Designing a nanobody against a Streptomyces regulatory protein

The target was the L-lactate dehydrogenase operon regulatory protein from Streptomyces, possibly a single domain of it.

Target sequence: MERATRGYVVRTRTPEEILEICEARIALESSAAQAAAVHRTQLDLARVVHVHESTAATTDPADLRELNHQWHVALREAGHNATIAELMGRLDAQLKVYDSHTAPATDLHAGILDAVRHREAEAARDRMVAHQSRTRDLRIGALAWSGRGMPQRTRPVRVRRFVIA

Starting nanobody, numbered sequentially along the chain: QVQLQESGGGLVQAGSSLRLACAATGSISDDVDFGWYRQAPGKQRGMVAIIRPMNFTRYADSVKGRFTISRDNAKNTVYLQMNSLKPEDTATYYCHAVEVVEENGKYKLLSYWGQGTQVTVSS

Computed backbone of the complex, before any changes:
């Protein structure tokens, strides 16, 4: 038996553990959206808008995944709660191997951005809940569709790639 | 189109106070960030204070406790009260306004600067 510290041993998560992480993400990201509506500067708003509009100009799947990530990071930064941003980064990392590919969530992002622009804190929160709940449901559905659920390596595991919208 | 006019600069001795004013004219929305920035010779322009809707403020560390930014919405004027002035505060002070507007279905960042007012603090 060889230690896999060189390549890390990634503990497989149950569907219930993945759901728990998704629920934590919903709570924190929705709070970040609510905070963005209240606390964002005009420059914060412009940064989120720039990423949002760049997404519309791009069709490459890898670039879309990166722009989706940047959009969420810019939104969290607009909320000015560094602790929520740090915790969200850790939760995002925990789900990387379980990502699923979905269509871009541009309409859901646009609704959240509109609420943030107009400083509608409750609407921003509620729309982020809807967005993250859709992401959770797609992730859980992808596990059921695969017939395997979690990454299925019997040796030190490679990161499985699923794309989140 | 928004225009910003600064006033209130001058030469003062260390320990003195000054109050800068920035009058905004033209069509400006209610959702605007105002700020004061300063630039000393050989240095980059830096943020001094920002005030945004609902009077949330932020200050550079070097001025916290000494400077106060405020706005009078009825006069469309932003003030910077500068107390306990130090020679290090010597700079050209610029008023800044930023808004995001929607034009033709797209969001657009609009940034406005005043021409600056000189503050000189002698020891």
């Amino acid at each position: 038996m060889e230690r896999a510290t060189r390549g890390y041993v990634v503990r497989t998560r149950t569907p219930e553990e993945i759901l728990e992480i998704c629920e934590a993400r919903i709570a924190l990201e929705s709070s970040a959206a609510q905070a963005a509506a209240v606390h964002r500067t005009q420059l914060d708003l412009a940064r989120v808008v720039h990423v949002h509009e760049s997404t519309a100009a791009t069709t490459d799947p890898a670039d879309l995944r990166e722009l989706n990530h940047q959009w969420h990071v810019a939104l969290r930064e607009a909320g000015h709660n560094a602790t929520i941003a740090e915790l969200m980064g850790r939760l995002d990392a925990q789900l990387k191997v379980y990502d699923s590919h979905t269509a871009p969530a541009t309409d859901l992002h646009a609704g959240i951005l509109d609420a943030v622009r107009h400083r509608e804190a409750e609407a921003a929160r509620d729309r982020m809940v809807a967005h993250q709940s859709r992401t959770r449901d797609l992730r859980i559905g992808a596990l059921a569709w695969s017939g395997r659920g979690m990454p299925q390596r019997t040796r030190p595991v490679r990161v499985r790639r699923f794309v989140i919208a | 189109q928004v225009q910003l006019q600064e006033s209130g600069g001058g030469l003062v001795q260390a320990g003195s106070s000054l109050r800068l004013a920035c009058a905004a004219t033209g069509s400006i929305s209610d959702d605007v960030d105002f700020g004061w920035y300063r630039q000393a010779p050989g240095k980059q322009r830096g943020m001094v204070a920002i005030i945004r809707p609902m009077n949330f403020t932020r200050y550079a560390d070097s001025v916290k406790g000494r400077f106060t930014i405020s706005r009078d919405n009825a006069k469309n004027t932003v003030y910077l009260q500068m107390n306990s002035l130090k020679p290090e505060d010597t700079a050209t002070y610029y008023c800044h306004a930023v808004e995001v507007v929607e034009e033709n279905g797209k969001y657009k960042l609009l940034s406005y600067w005043g021409q600056g007012t000189q503050v000189t603090v002698s020891s």

Every structure and binding outcome here was predicted by computer, and none was measured.

The first mutant was E102D/Y107L, and according to the prediction it bound about as well as the starting design. Both positions lay in the binder's CDR3 loop. The shorter Asp102 kept the salt bridge to target Arg117, while Leu107 still rested against that arginine but lost the tyrosine's contact with target Val49. The starting design remained the running best.

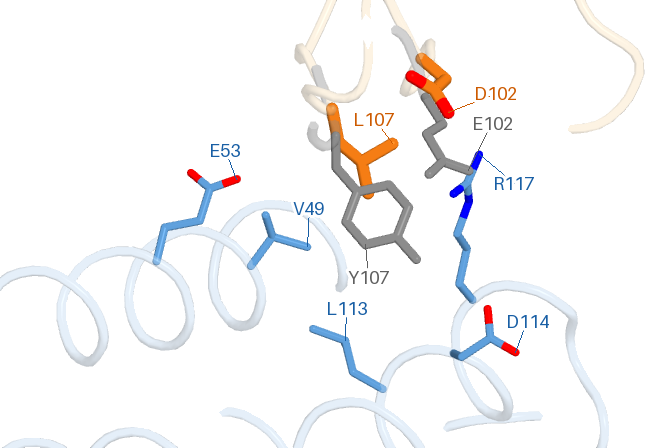
E102D/Y107L near target Val49, Glu53 and Arg117, with old side chains in gray, new ones in orange and target residues in blue. Only one of the repeated predictions is pictured each time, with dashes for its possible hydrogen bonds; the description keeps to bonds found in a majority of the models.

R52T, in CDR2, made predicted binding far stronger. The binder's Arg52 had hydrogen-bonded to the backbone of target Val38 and His39, but it also held a positive charge close to target Arg119. Threonine kept only the contact with target Thr41, while binder Met54 and Phe56 settled against target Arg119 and His80, respectively. Relief from repulsion and a better-seated loop probably outweighed the lost hydrogen bonds. This mutant became the running best.

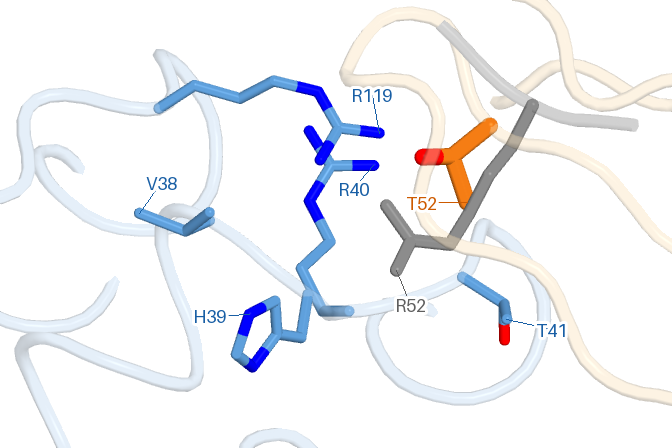
R52T beside target Val38, His39, Thr41 and Arg119.

Adding R58K/V100L was expected to raise affinity. In CDR2, Lys58 stayed against target His80 without the hydrogen bond that arginine had made. In CDR3, Val100 had touched target Gln42 and Leu45, whereas leucine met Leu45 and Ala46, a plausibly better nonpolar match. Neither replacement was tried alone, so the credit could not be divided, and both joined R52T in the running best.

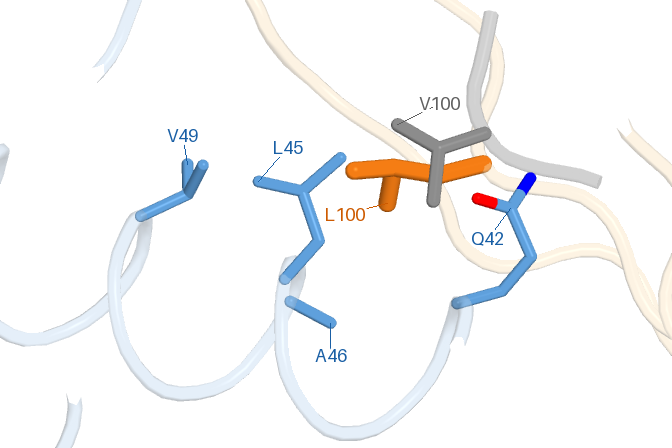
V100L among target Gln42, Leu45, Ala46 and Val49.

Next came D33H, in CDR1, and the computed verdict was a large loss. The binder's Asp33 had nestled against target Thr41 and Gln42, hydrogen-bonding to the Gln42 backbone. With histidine, the binder could not be placed reliably, perhaps because the ring could not reproduce that close polar fit. Asp33 stayed.

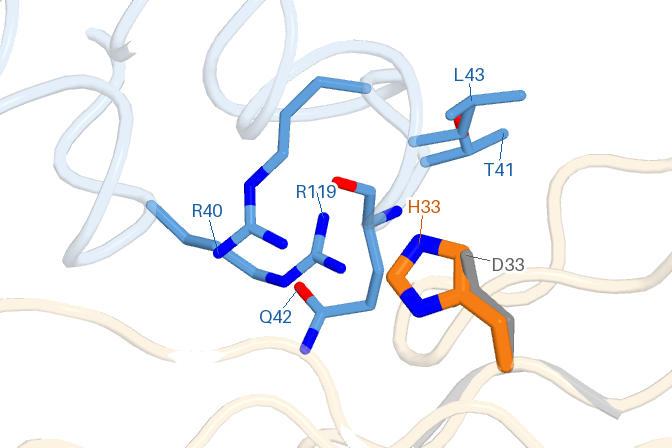
D33H laid onto the earlier design's pose, near target Thr41, Gln42 and Leu43.

The reversal T52R was predicted to bind far worse than the running best. Arginine still touched target Thr41 and regained a hydrogen bond to the target's His39 backbone. However, binder Met54 left target Arg119, and binder Phe56 and Lys58 both left target His80. New contacts from binder Pro53 to target Arg119 and binder Phe56 to target Val38 did not compensate. The long side chain seemed to unseat its neighbors, and Thr52 was kept.

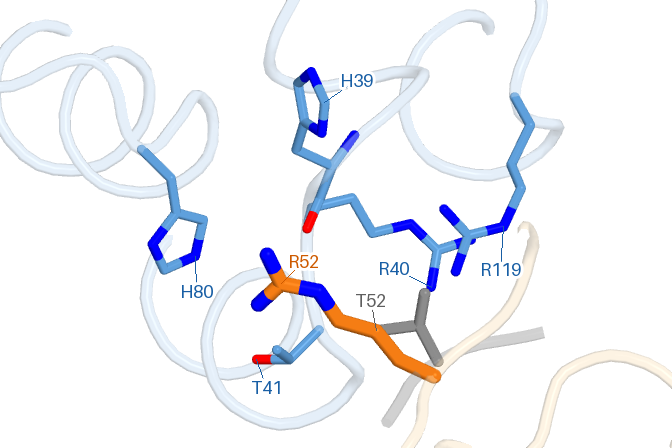
T52R with target His39, Thr41, His80 and Arg119.

N104D/Y107W made little difference to modelled binding. Binder position 104 had no lasting contact with either side chain. Trp107 covered target Val49 and Arg117 as tyrosine had, but without the hydrogen bond to Arg117, which suggested that this bond mattered little. Neither replacement was carried forward.

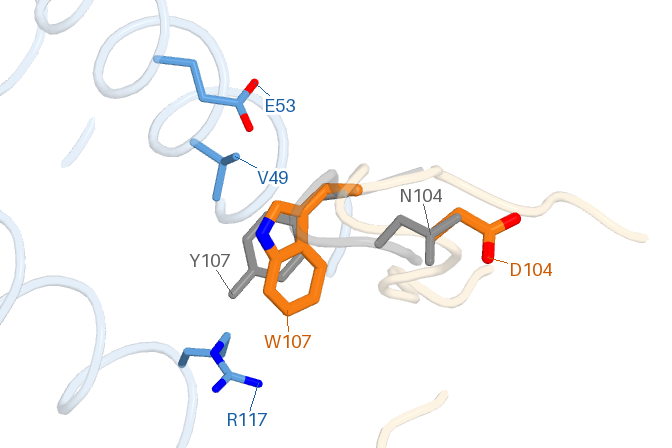
N104D/Y107W with target Val49, Glu53 and Arg117.

M54V, in CDR2, was expected to leave affinity intact. Valine leaned on target Arg119 as methionine had, so a smaller nonpolar side chain apparently sufficed. The running best did not change.

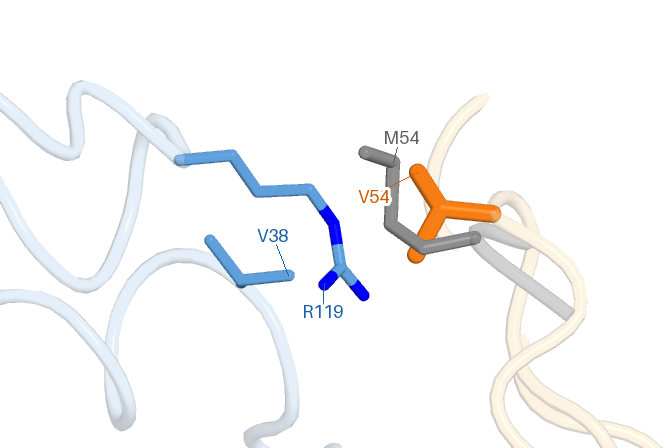
M54V beside target Val38 and Arg119.

For Y107A, the predicted verdict was neutral. Removing the ring cost the packing and hydrogen bond with target Arg117. Alanine still touched target Val49, a backbone hydrogen bond formed to target Glu53, and binder Leu109 picked up target Leu43. Either these contacts compensated or the ring had contributed little. With nothing gained, Tyr107 stayed.

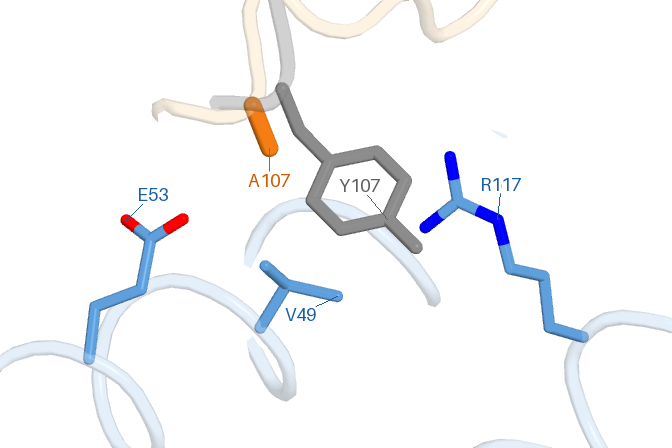
Y107A near target Val49, Glu53 and Arg117.

According to the prediction, the D33N mutant bound far worse than the running best. Where aspartate had fitted against target Thr41 and Gln42, asparagine gave no dependable arrangement of the complex, and it was dropped. The two side chains are nearly the same size, so bulk alone could not explain this position. More likely, the target's Gln42 backbone needed the charged carboxylate as its hydrogen-bond acceptor.

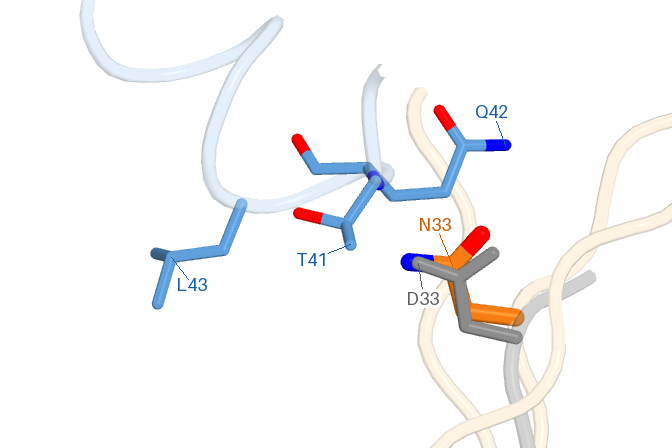
D33N beside target Thr41, Gln42 and Leu43.

E103I left computed binding much as it was. Neither glutamate nor isoleucine held a steady contact from this CDR3 position, which probably explained why so large a chemical change went unnoticed. It was not adopted.

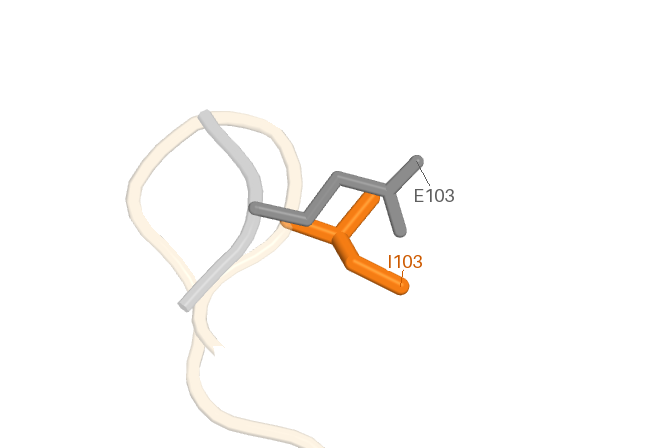
E103I, with no target residue close enough to be drawn.

E99R, also in CDR3, was expected to preserve affinity. Glutamate only grazed target Gln42, and arginine did the same. The sign of the charge seemed unimportant here, and the running best stood.

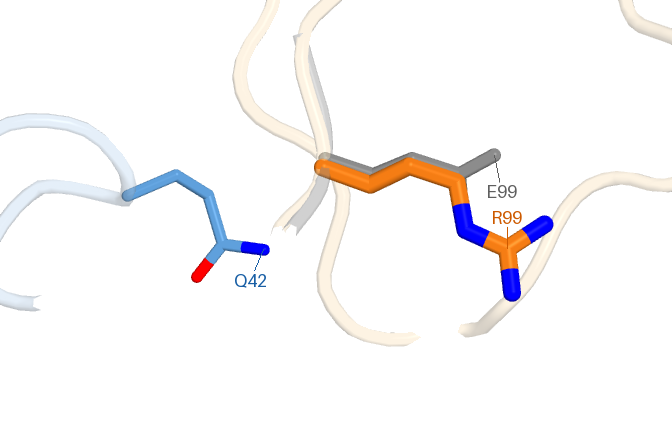
E99R near target Gln42.

Then came F56N, in CDR2, and the modelled verdict was a loss. The phenylalanine ring had lain against target His39 and His80. Asparagine kept touching His39 and hydrogen-bonded to it and to the target's Val38 backbone, but neither it nor binder Lys58 reached His80. New polar bonds apparently could not replace a ring spanning both histidines, so Phe56 was retained.

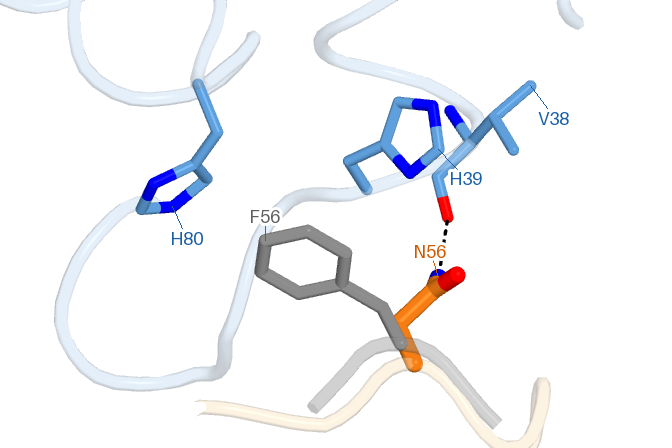
F56N with target Val38, His39 and His80.

The E99L mutant was predicted to bind about as well as the running best. Like glutamate, leucine merely brushed target Gln42, so its nonpolar surface presumably found little to cover. It was not kept.

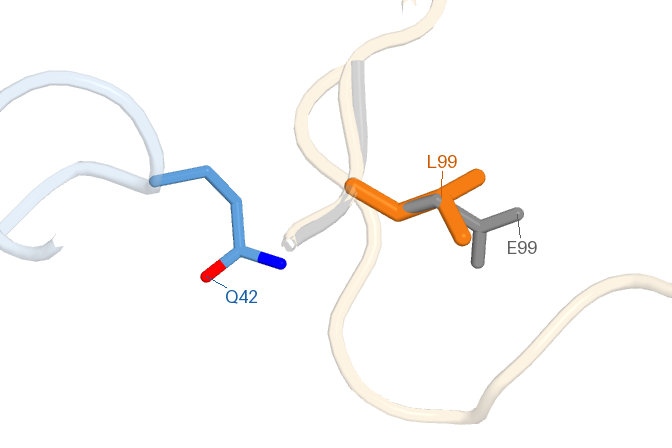
E99L near target Gln42.

L100I made predicted binding weaker. Isoleucine kept leucine's contacts with target Leu45 and Ala46 and added Gln42, but binder Leu109 lost its hold on target Ala46. Isoleucine, like the original valine, branches next to the backbone, and that shape may have suited this helix surface less well. Leu100 stayed.

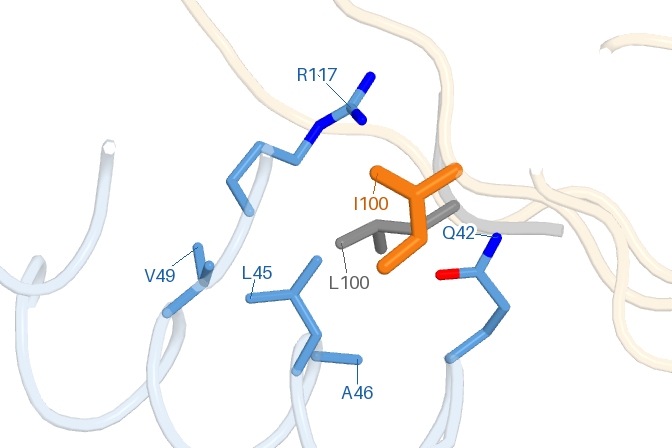
L100I among target Gln42, Leu45, Ala46 and Val49.

T52D was expected to lower affinity sharply. Threonine had rested on target Thr41, whereas aspartate left the binder without a trustworthy placement, so there were no new contacts to explain the loss. With arginine also faring badly, the site seemed to prefer a small, neutral side chain to either charge, despite the nearby target Arg119. Thr52 remained.

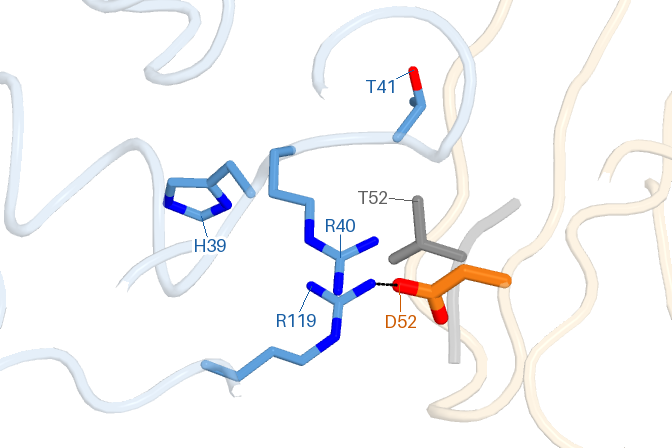
T52D near target His39, Arg40, Thr41 and Arg119.

For M54N/E99T, the computed verdict was neutral. Asn54 kept methionine's contact with target Arg119 and added hydrogen bonds to it and to the target's Val38 backbone. Thr99 hydrogen-bonded to target Gln42, which glutamate had scarcely reached, and binder Tyr107 gained a backbone hydrogen bond to target Glu53. These bonds may only have replaced ones made with water. The running best was unchanged.

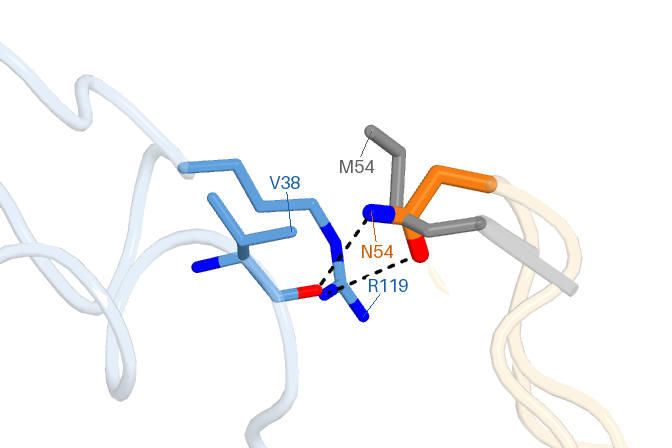
M54N beside target Val38 and Arg119.

According to the prediction, D33R/G105F bound far worse than the running best, and it was discarded. No convincing complex emerged. Binder Gly105 had made no stable contact, whereas Asp33 had bonded to the target's Gln42 backbone. The earlier replacements at position 33 made D33R the likelier cause, although this pair could not clear G105F.

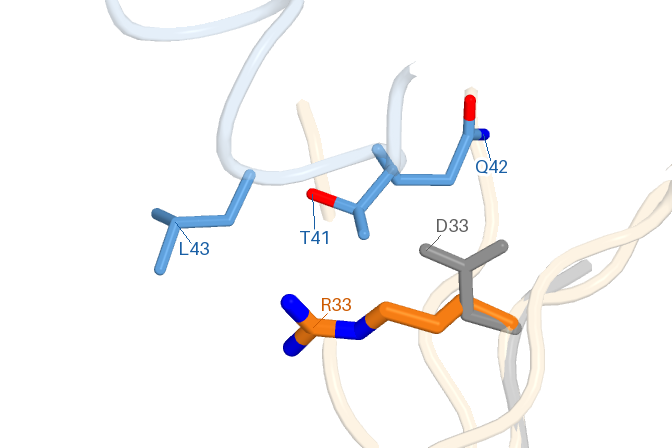
D33R laid onto the earlier design's pose, near target Thr41, Gln42 and Leu43.

The best design overall was R52T/R58K/V100L. It was predicted to bind far better than the starting nanobody, with a confidently modelled interface.

Final sequence: QVQLQESGGGLVQAGSSLRLACAATGSISDDVDFGWYRQAPGKQRGMVAIITPMNFTKYADSVKGRFTISRDNAKNTVYLQMNSLKPEDTATYYCHAVELVEENGKYKLLSYWGQGTQVTVSS

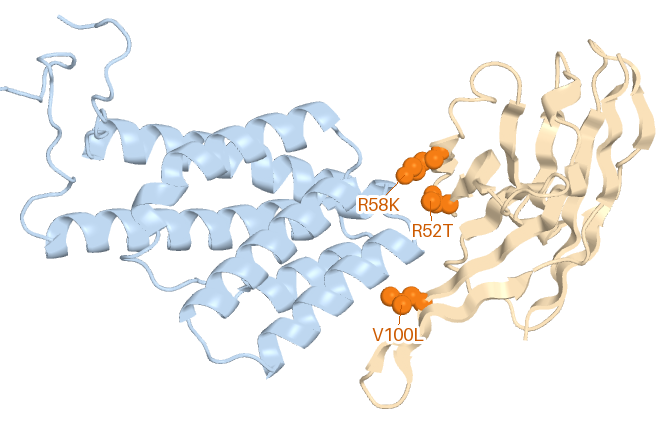
The final complex, with the target in pale blue, the binder in pale orange and the side chains changed by R52T/R58K/V100L as orange spheres.

So what did this target want from a binder? In CDR1, the predictions favored aspartate at position 33, against target Thr41 and the Gln42 backbone. Nearby, binder Asp31 formed salt bridges with target Arg40 and Arg119, although its importance was never tested. In CDR2, they favored a small, neutral threonine at 52 and an aromatic ring at 56 across target His39 and His80, with binder Lys58 also on His80. In CDR3, they favored leucine at 100 on target Leu45 and Ala46, alongside the untested binder residues Val98 and Leu109.

Binder positions 54, 99, 103, 104 and 107 tolerated the replacements tried without any clear predicted gain, and either acid at 102 kept the salt bridge to target Arg117. The predictions argued against replacing the binder's Asp33, putting a charge at 52, trading the ring at 56 for a small polar group, or branching close to the backbone at 100. They also gave no reason to chase extra hydrogen bonds, least of all at the expense of neighboring packing.